The target is a DUF1033 family protein from Rossellomorea, possibly a single domain of it.

Target sequence: MEKRWRVVSTKSDAEPWWFFDGWEKDIMEEWTFKDKHDAIEKYIKDIQSFQEKFPHKKMKKYHSIAFWDKREVAFCEACDDDLQVYHGLILFEDDKPMVIIDDSETAYKIDESMKTNR

Starting binder sequence: QNQQNEQEKKELKREIKQKKKIAKFLLEEIRRIRERNPGGSAEAAEEIAPLIGDFFEVLAEIAELIEALAQ

Computed backbone of the complex, before any changes:
């Protein structure tokens, strides 16, 4: 089997990095690459694009980022209240989030992309 | 001005509630791992450790939000 990389966006009532059962139903877009560097490039472009739309962000382990606007909420009937909507970006290597912590070049590129002014 | 402060407090309360749900999900996942591994195992401990870390991280976020709400 050939290795593949994916960039996935989500829209959910939780940050993308929890992977609770059924999280896949929240996928909005998915891009598949045969080249690791093409996937990283796409991921970084999406980070920059999302930062233009959403004033708040938080990253976990480089492979997952949550973006949100406090004004964007969704009514939850089971909760009888509004929930914060999160827009997620995830970088996968095969079926698992990419391990980036020891890849200093990739981590640096991602860190730089997160420094955009709001 | 009172409307602005009221809106900010409503947003903080919503965020706290949502984070409490996440904390509950983490505790339930830890419980499930322990139930399917009675007596404990190295593999179970490896699965549980990052969930405990995540749980304390969410608790710290809740504490910060509660402090902000009290202002």
């Amino acid at each position: 089997m050939e290795k593949r990389w994916r960039v996935v966006s989500t829209k959910s009532d939780a940050e993308p990095w929890w992977f609770f059962d059924g999280w896949e139903k929240d996928i909005m877009e998915e891009w598949t690459f045969k080249d690791k560097h093409d996937a990283i490039e796409k991921y970084i472009k999406d980070i920059q694009s999302f930062q233009e739309k959403f004033p708040h962000k938080k990253m976990k382990k480089y492979h997952s980022i949550a973006f949100w606007d406090k004004r964007e909420v969704a009514f939850c009937e089971a909760c009888d209240d509004d929930l914060q909507v999160y827009h997620g970006l995830i970088l996968f290597e095969d079926d698992k989030p990419m391990v980036i912590i020891d890849d200093s070049e990739t981590a640096y590129k991602i860190d730089e992309s997160m420094k955009t002014n709001r | 001005q009172n409307q602005q402060n009221e809106q900010e407090k409503k947003e903080l309360k919503r965020e706290i509630k949502q984070k409490k749900k996440i904390a509950k999900f983490l505790l339930e996942e830890i419980r499930r791992i322990r139930e399917r591994n009675p007596g404990g195992s190295a593999e179970a401990a490896e699965e549980i450790a990052p969930l405990i870390g995540d749980f304390f991280e969410v608790l710290a976020e809740i504490a910060e939000l509660i402090e902000a709400l009290a202002q």

All structures and outcomes described here are computational predictions, and none has been measured in the laboratory.

## Trial 1

The double mutation K17->I/Q18->F, in helix 1 of the binder, is computed to be unfavorable. It replaces a charged and a polar side chain with hydrophobic ones. Neither the starting design nor the variant can be placed reliably on the target, so there are no contacts to compare. The starting design remains the current lead.

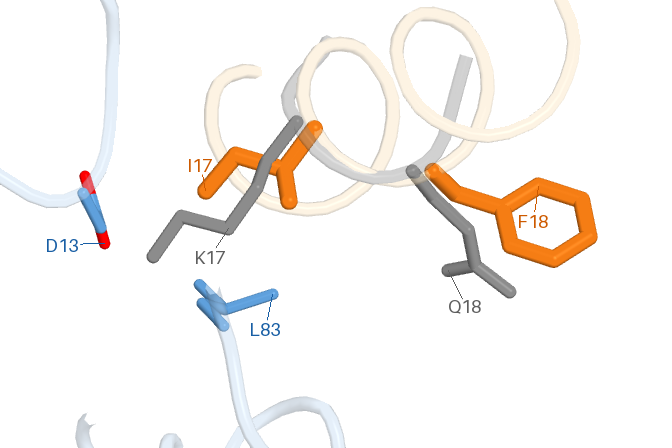
Binder mutations K17->I/Q18->F near target D13 and L83, with the old binder overlaid on the new pose, old side chains in gray, new ones in orange and target residues in blue. Only one of the repeated predictions is pictured each time, with dashes for its possible hydrogen bonds; the text goes by what most predictions agree on, which may be fewer bonds.

## Trial 2

R14->H/I22->R/E61->D is also computed to be unfavorable. The mutations move a positive charge along binder helix 1 and shorten an acidic side chain in helix 2. The binding mode stays undefined, and the variant is discarded.

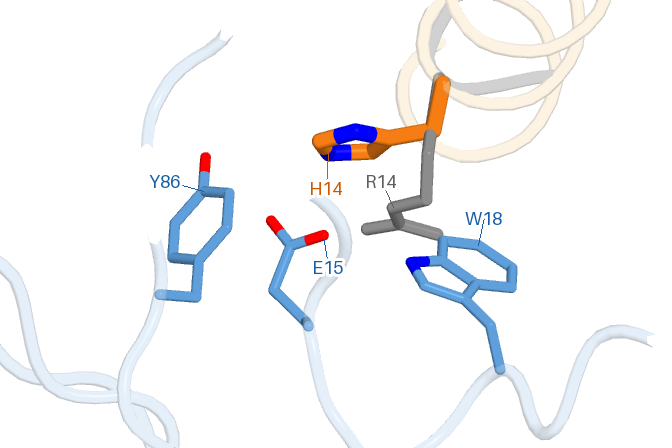
R14->H with target E15, W18 and Y86, the old binder superimposed on the new pose.

## Trial 3

On its own, D54->I is computed to be unfavorable. A branched hydrocarbon replaces a carboxylate in binder helix 2, but no dependable pose emerges to explain the result. D54 stays.

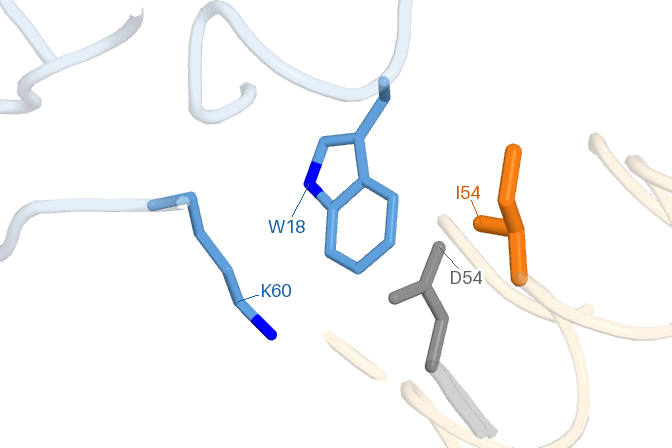
D54->I alongside target W18 and K60.

## Trial 4

The combination R14->N/I22->Y/F25->I/E57->T is computed to be unfavorable. It removes a charge from each binder helix and shifts an aromatic ring from position 25 to 22. Docking remains uncertain, and the current lead is unchanged.

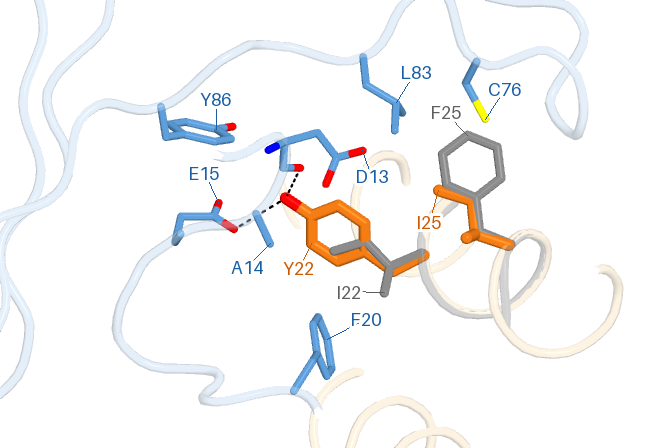
I22->Y/F25->I near target D13, A14, E15 and F20, with the old binder overlaid on the new pose.

## Trial 5

For R14->H/I22->F/E61->S, the computed effect is unfavorable. The binder positions are those of trial 2, now with an aromatic residue at 22 and a small polar one at 61. This set also yields no credible pose and is dropped.

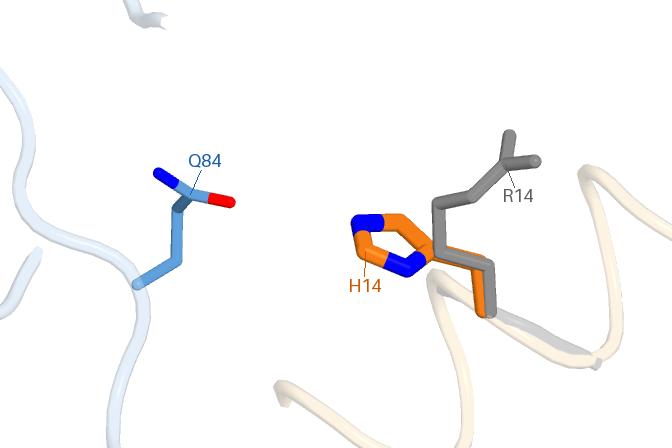
R14->H beside target Q84, the old binder superimposed on the new pose.

## Trial 6

E11->P/R14->A/I22->R/E61->K is computed to be unfavorable relative to the current lead. Proline lacks a backbone NH and may disturb binder helix 1, although four simultaneous changes and an unresolved interface leave the cause open. None is kept.

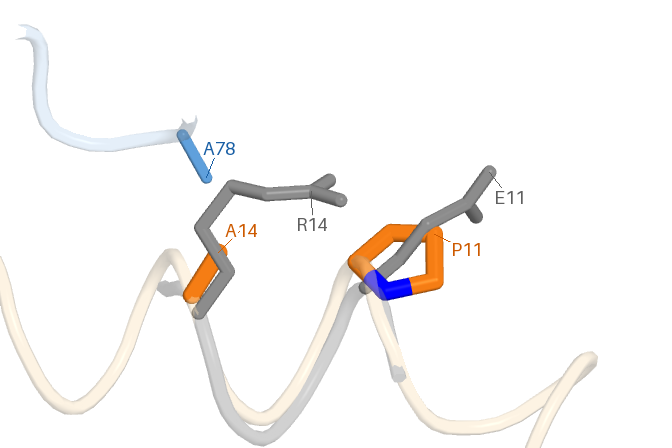
E11->P/R14->A near target A78, with the old binder overlaid on the new pose.

## Trial 7

Four mutations in binder helix 1, E11->Q/Q18->M/K19->E/L26->R, are together computed to be unfavorable. They reverse the charge at position 19 and introduce one at 26. No trustworthy contacts are available to interpret the outcome, and the set is rejected.

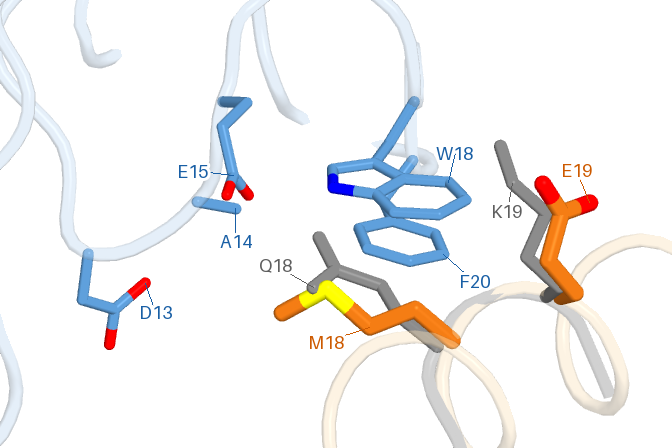
Q18->M/K19->E with target D13, A14, E15, W18 and F20, the old binder superimposed on the new pose.

## Trial 8

With Q18->A/K19->L/F25->W/L26->T, the change is computed to be unfavorable. Binder helix 1 loses two long polar side chains and gains a bulky indole, yet its position on the target remains unsettled. The starting design is still the current lead.

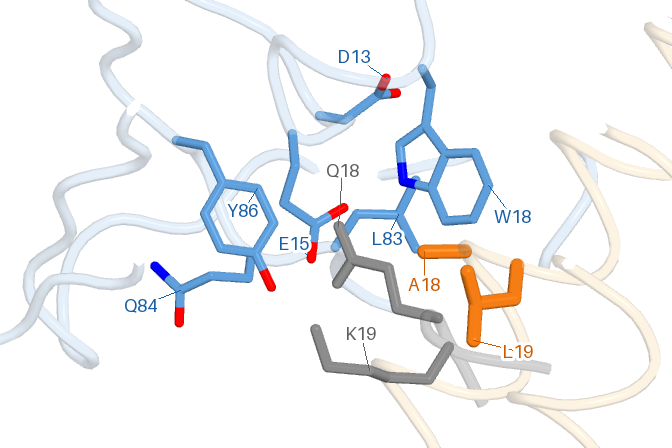
Q18->A/K19->L near target D13, E15, W18, L83, Q84 and Y86.

## Trial 9

E11->Y/K21->R/E61->V is computed to be strongly favorable, and the variant becomes the current lead. The binder now adopts a well-defined pose. In helix 1, Y11 hydrogen-bonds to target W68 and lies against target K70, while R21 forms a salt bridge with target D13. V61, in helix 2, makes no persistent contact with the target.

Tyrosine plausibly suits this site because it combines a hydrogen-bonding hydroxyl with a ring that can rest on the aliphatic part of a lysine. Arginine offers a carboxylate more hydrogen-bond donors than lysine does. The two may fix helix 1 in place, but the gain belongs to all three mutations together.

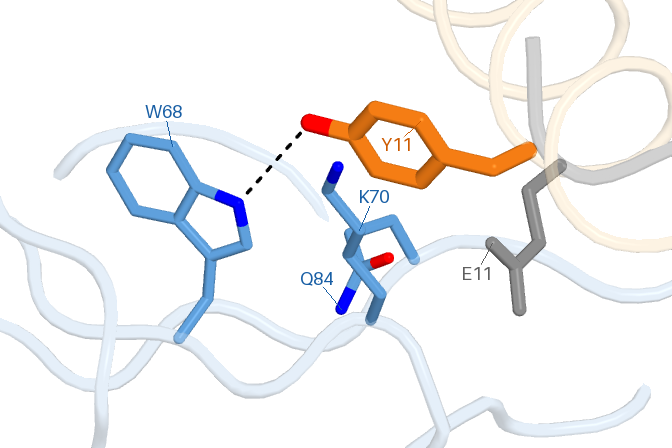
E11->Y with target W68, K70 and Q84.

## Trial 10

The single mutation D54->N is computed to be favorable and is carried forward. Binder D54 lies against target W18 and forms a salt bridge with target K60. N54 keeps the tryptophan contact and gives up the salt bridge.

The contacts alone do not explain the improvement. One possibility is that a neutral amide is less costly than a carboxylate to shield from water beside an indole. Isoleucine, also neutral, is unfavorable here in trial 3, though in a binder without a defined pose, so the benefit may depend on asparagine's size and polarity or on the background.

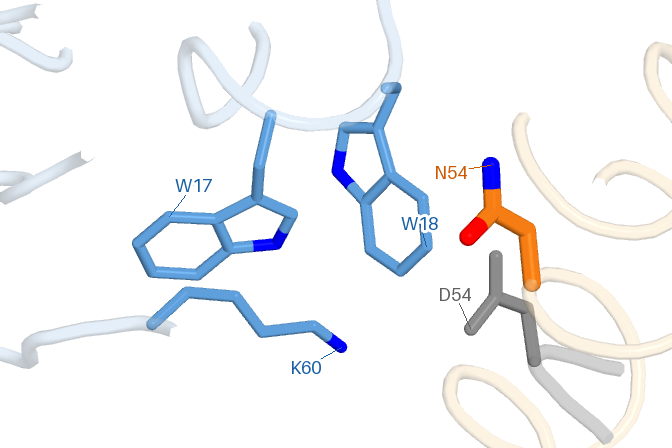
D54->N beside target W17, W18 and K60.

## Trial 11

Together, R14->M/K17->R/L26->F/G53->A are computed to be favorable, giving a new current lead. Binder R14 contacts target V73, D82 and L83 and hydrogen-bonds to the backbone of target K70. M14 loses that bond but retains the packing and extends it to target Q84. Binder R17 preserves the lysine's salt bridge to target D81 and also packs against that residue. Binder F26 reaches target W18 and F20, whereas leucine touches only F20. A53, like the glycine before it, has no lasting target contact.

Elsewhere, binder R21 gains packing and a salt bridge with target D81, and binder I22 loses touch with target W18. Methionine probably suits the nonpolar V73 and L83, phenylalanine may fit the aromatic pair, and alanine may stabilize helix 2. Their separate contributions are unknown.

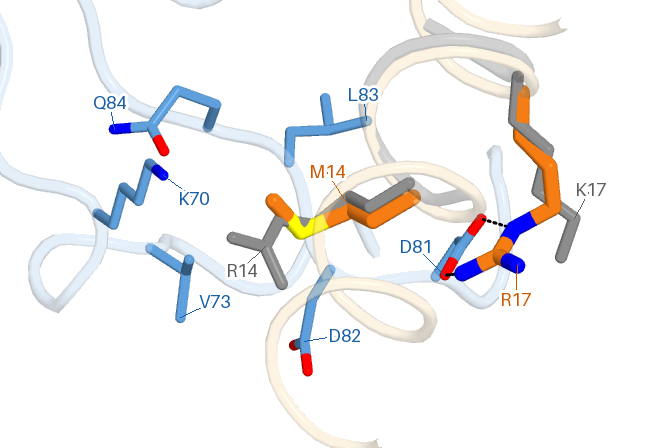
R14->M/K17->R with target K70, V73 and D81 through Q84.

## Trial 12

Y11->D/M14->R/Q18->N is computed to be strongly unfavorable and is not retained. Binder D11 only grazes target K70 and lacks the tyrosine's hydrogen bond to target W68. Of the four target residues that M14 touches, R14 keeps only D82. Binder N18 still contacts target L83, but loses the glutamine's packing on target Q84 and its hydrogen bonds to the backbone of target D13 and Q84. The salt bridge from binder E8 to target K70 also disappears.

This stretch of helix 1 appears to loosen as a whole, so contacts lost at one position may reflect a mutation at another.

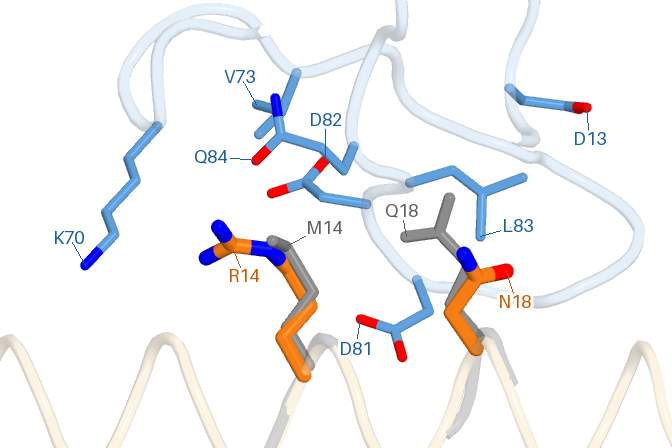
M14->R/Q18->N near target D13, V73, D82, L83 and Q84.

## Trial 13

The computed effect of Y11->D/M14->L/F26->Y is strongly unfavorable, and the current lead stands. In that lead, binder Y11 engages target W68 and K70, M14 covers the patch around target V73 and L83, and F26 meets target W18 and F20. The variant has no reliable pose at all. Y11->D is shared with trial 12, which makes loss of the tyrosine a reasonable suspect, although it is not tested alone.

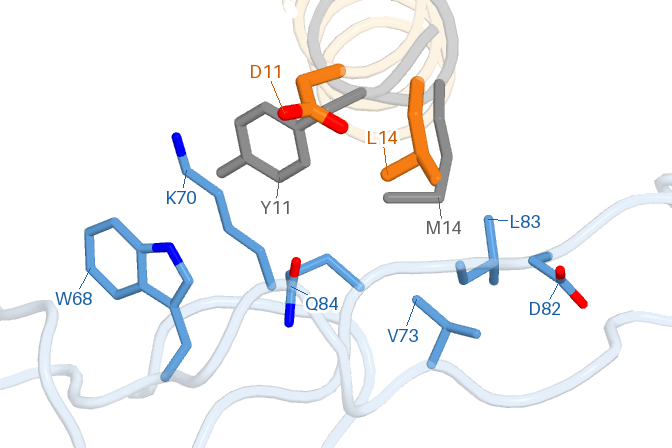
Y11->D/M14->L with target W68, K70, V73, D82, L83 and Q84.

## Trial 14

In binder helix 2, V58->F/V61->W is computed to be strongly unfavorable. Binder V58 rests against target W18, and V61 just brushes target K58. With both enlarged to aromatic residues, the pose is no longer well defined. The rings may crowd the interface or disturb packing between the binder's helices. Both valines are kept.

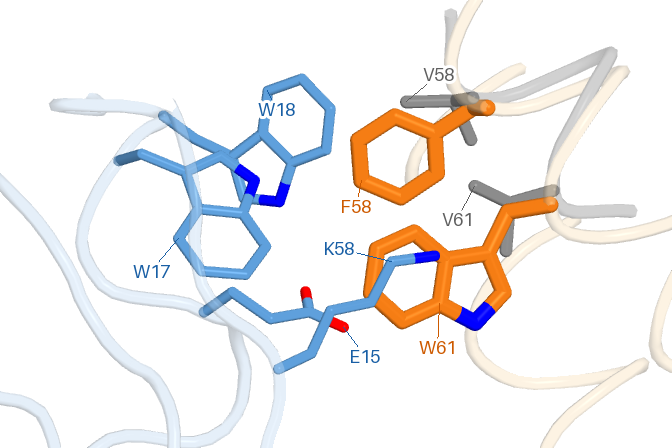
V58->F/V61->W near target E15, W17, W18 and K58.

## Trial 15

F25->L is computed to be essentially neutral. Leucine packs against target F20 just as phenylalanine does, suggesting that this contact does not require an aromatic ring. Binder Y11 gains a hydrogen bond to target Q84 and binder I22 a contact with target A14, without any clear benefit. The current lead keeps F25.

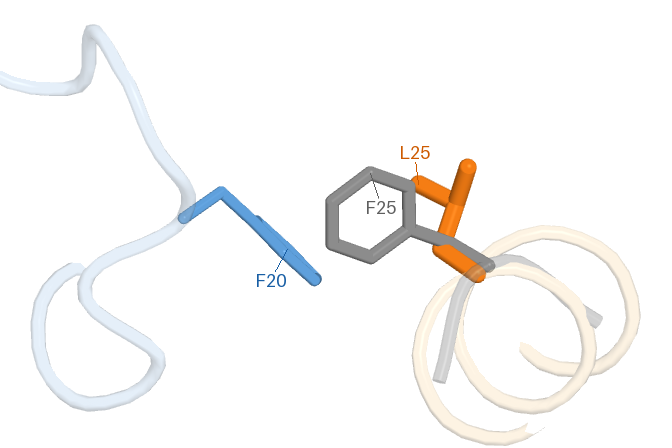
F25->L beside target F20.

## Trial 16

The pair Q1->M/F25->I is computed to be favorable and enters the current lead. Neither glutamine nor methionine at the binder's N-terminus makes a stable target contact. I25 maintains the packing against target F20, and binder I22 picks up a contact with target A14.

That same A14 contact appears in the neutral trial 15, so it does not readily explain the gain. The branched shape of isoleucine may fit F20 better, but an effect of M1 cannot be excluded.

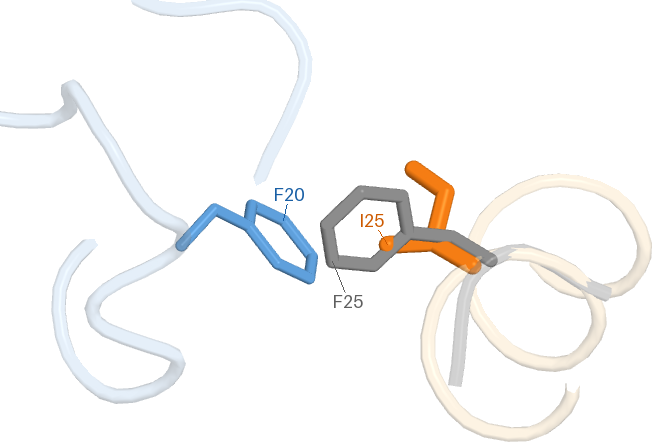
F25->I beside target F20.

## Trial 17

Q18->N/I22->D is computed to be favorable, and both mutations are carried forward. Binder N18 reproduces the glutamine's hydrogen bonds to the backbone of target D13 and Q84, along with its packing against target L83 and Q84. The shorter amide can therefore make these contacts, suggesting that their loss in trial 12 depends on the accompanying mutations.

Binder I22 touches target A14, W18 and F20, whereas D22 retains only F20 and sits near the like charge of target E15. Binder E15 also comes close to target E15. Binder R17 gains packing with target C79 and D81, while binder R21 loses its contact with C79 and its salt bridge to D81. With less packing at position 22 and acidic groups brought together, the contacts offer no clear explanation for the improvement.

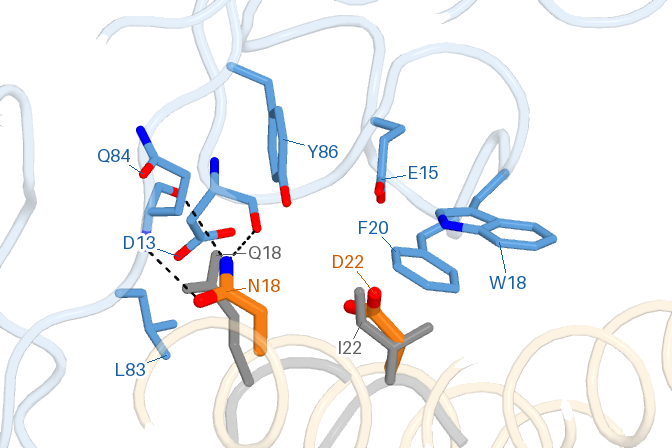
Q18->N/I22->D with target D13, E15, W18, F20, L83, Q84 and Y86.

## Final design and target preferences

The best design overall is that of trial 17, which accumulates the mutations of trials 9, 10, 11, 16 and 17. It is computed to be far more favorable than the starting design, and its interface is predicted with confidence.

Final binder sequence: MNQQNEQEKKYLKMEIRNKKRDAKIFLEEIRRIRERNPGGSAEAAEEIAPLIANFFEVLAVIAELIEALAQ

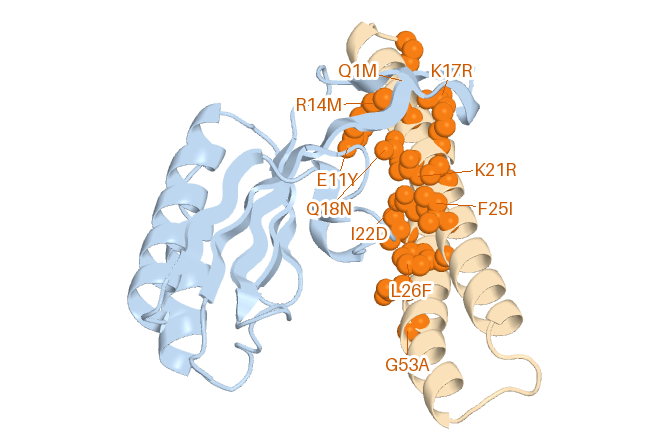
The whole final complex, with the target in pale blue, the binder in pale orange and side chains that differ from the start as orange spheres.

The predictions favor an interface carried mainly by binder helix 1. They favor tyrosine at position 11 against target W68 and K70, a flexible nonpolar methionine at 14 over target V73 and L83, and an amide at 18 that hydrogen-bonds to the backbone of target D13 and Q84. Arginines at 17 and 21 complement target D81 and D13, respectively. Further salt bridges, at positions whose own importance is not isolated, join binder E8, K19, R32 and E57 to target K70, E15, D21 and K60, in that order.

At the target's aromatic patch, the predictions favor hydrophobic residues at binder positions 25 and 26, with isoleucine against F20 and phenylalanine spanning W18 and F20. Position 22 tolerates aspartate. Helix 2 meets target W18 through N54, E57 and V58, with asparagine preferred to aspartate at 54.

The combinations to avoid are those that replace Y11 with aspartate while also changing M14, and those that put large aromatics at both 58 and 61. Extra contacts alone are not a dependable guide, and most of these preferences come from grouped mutations, so they apply most securely in combination.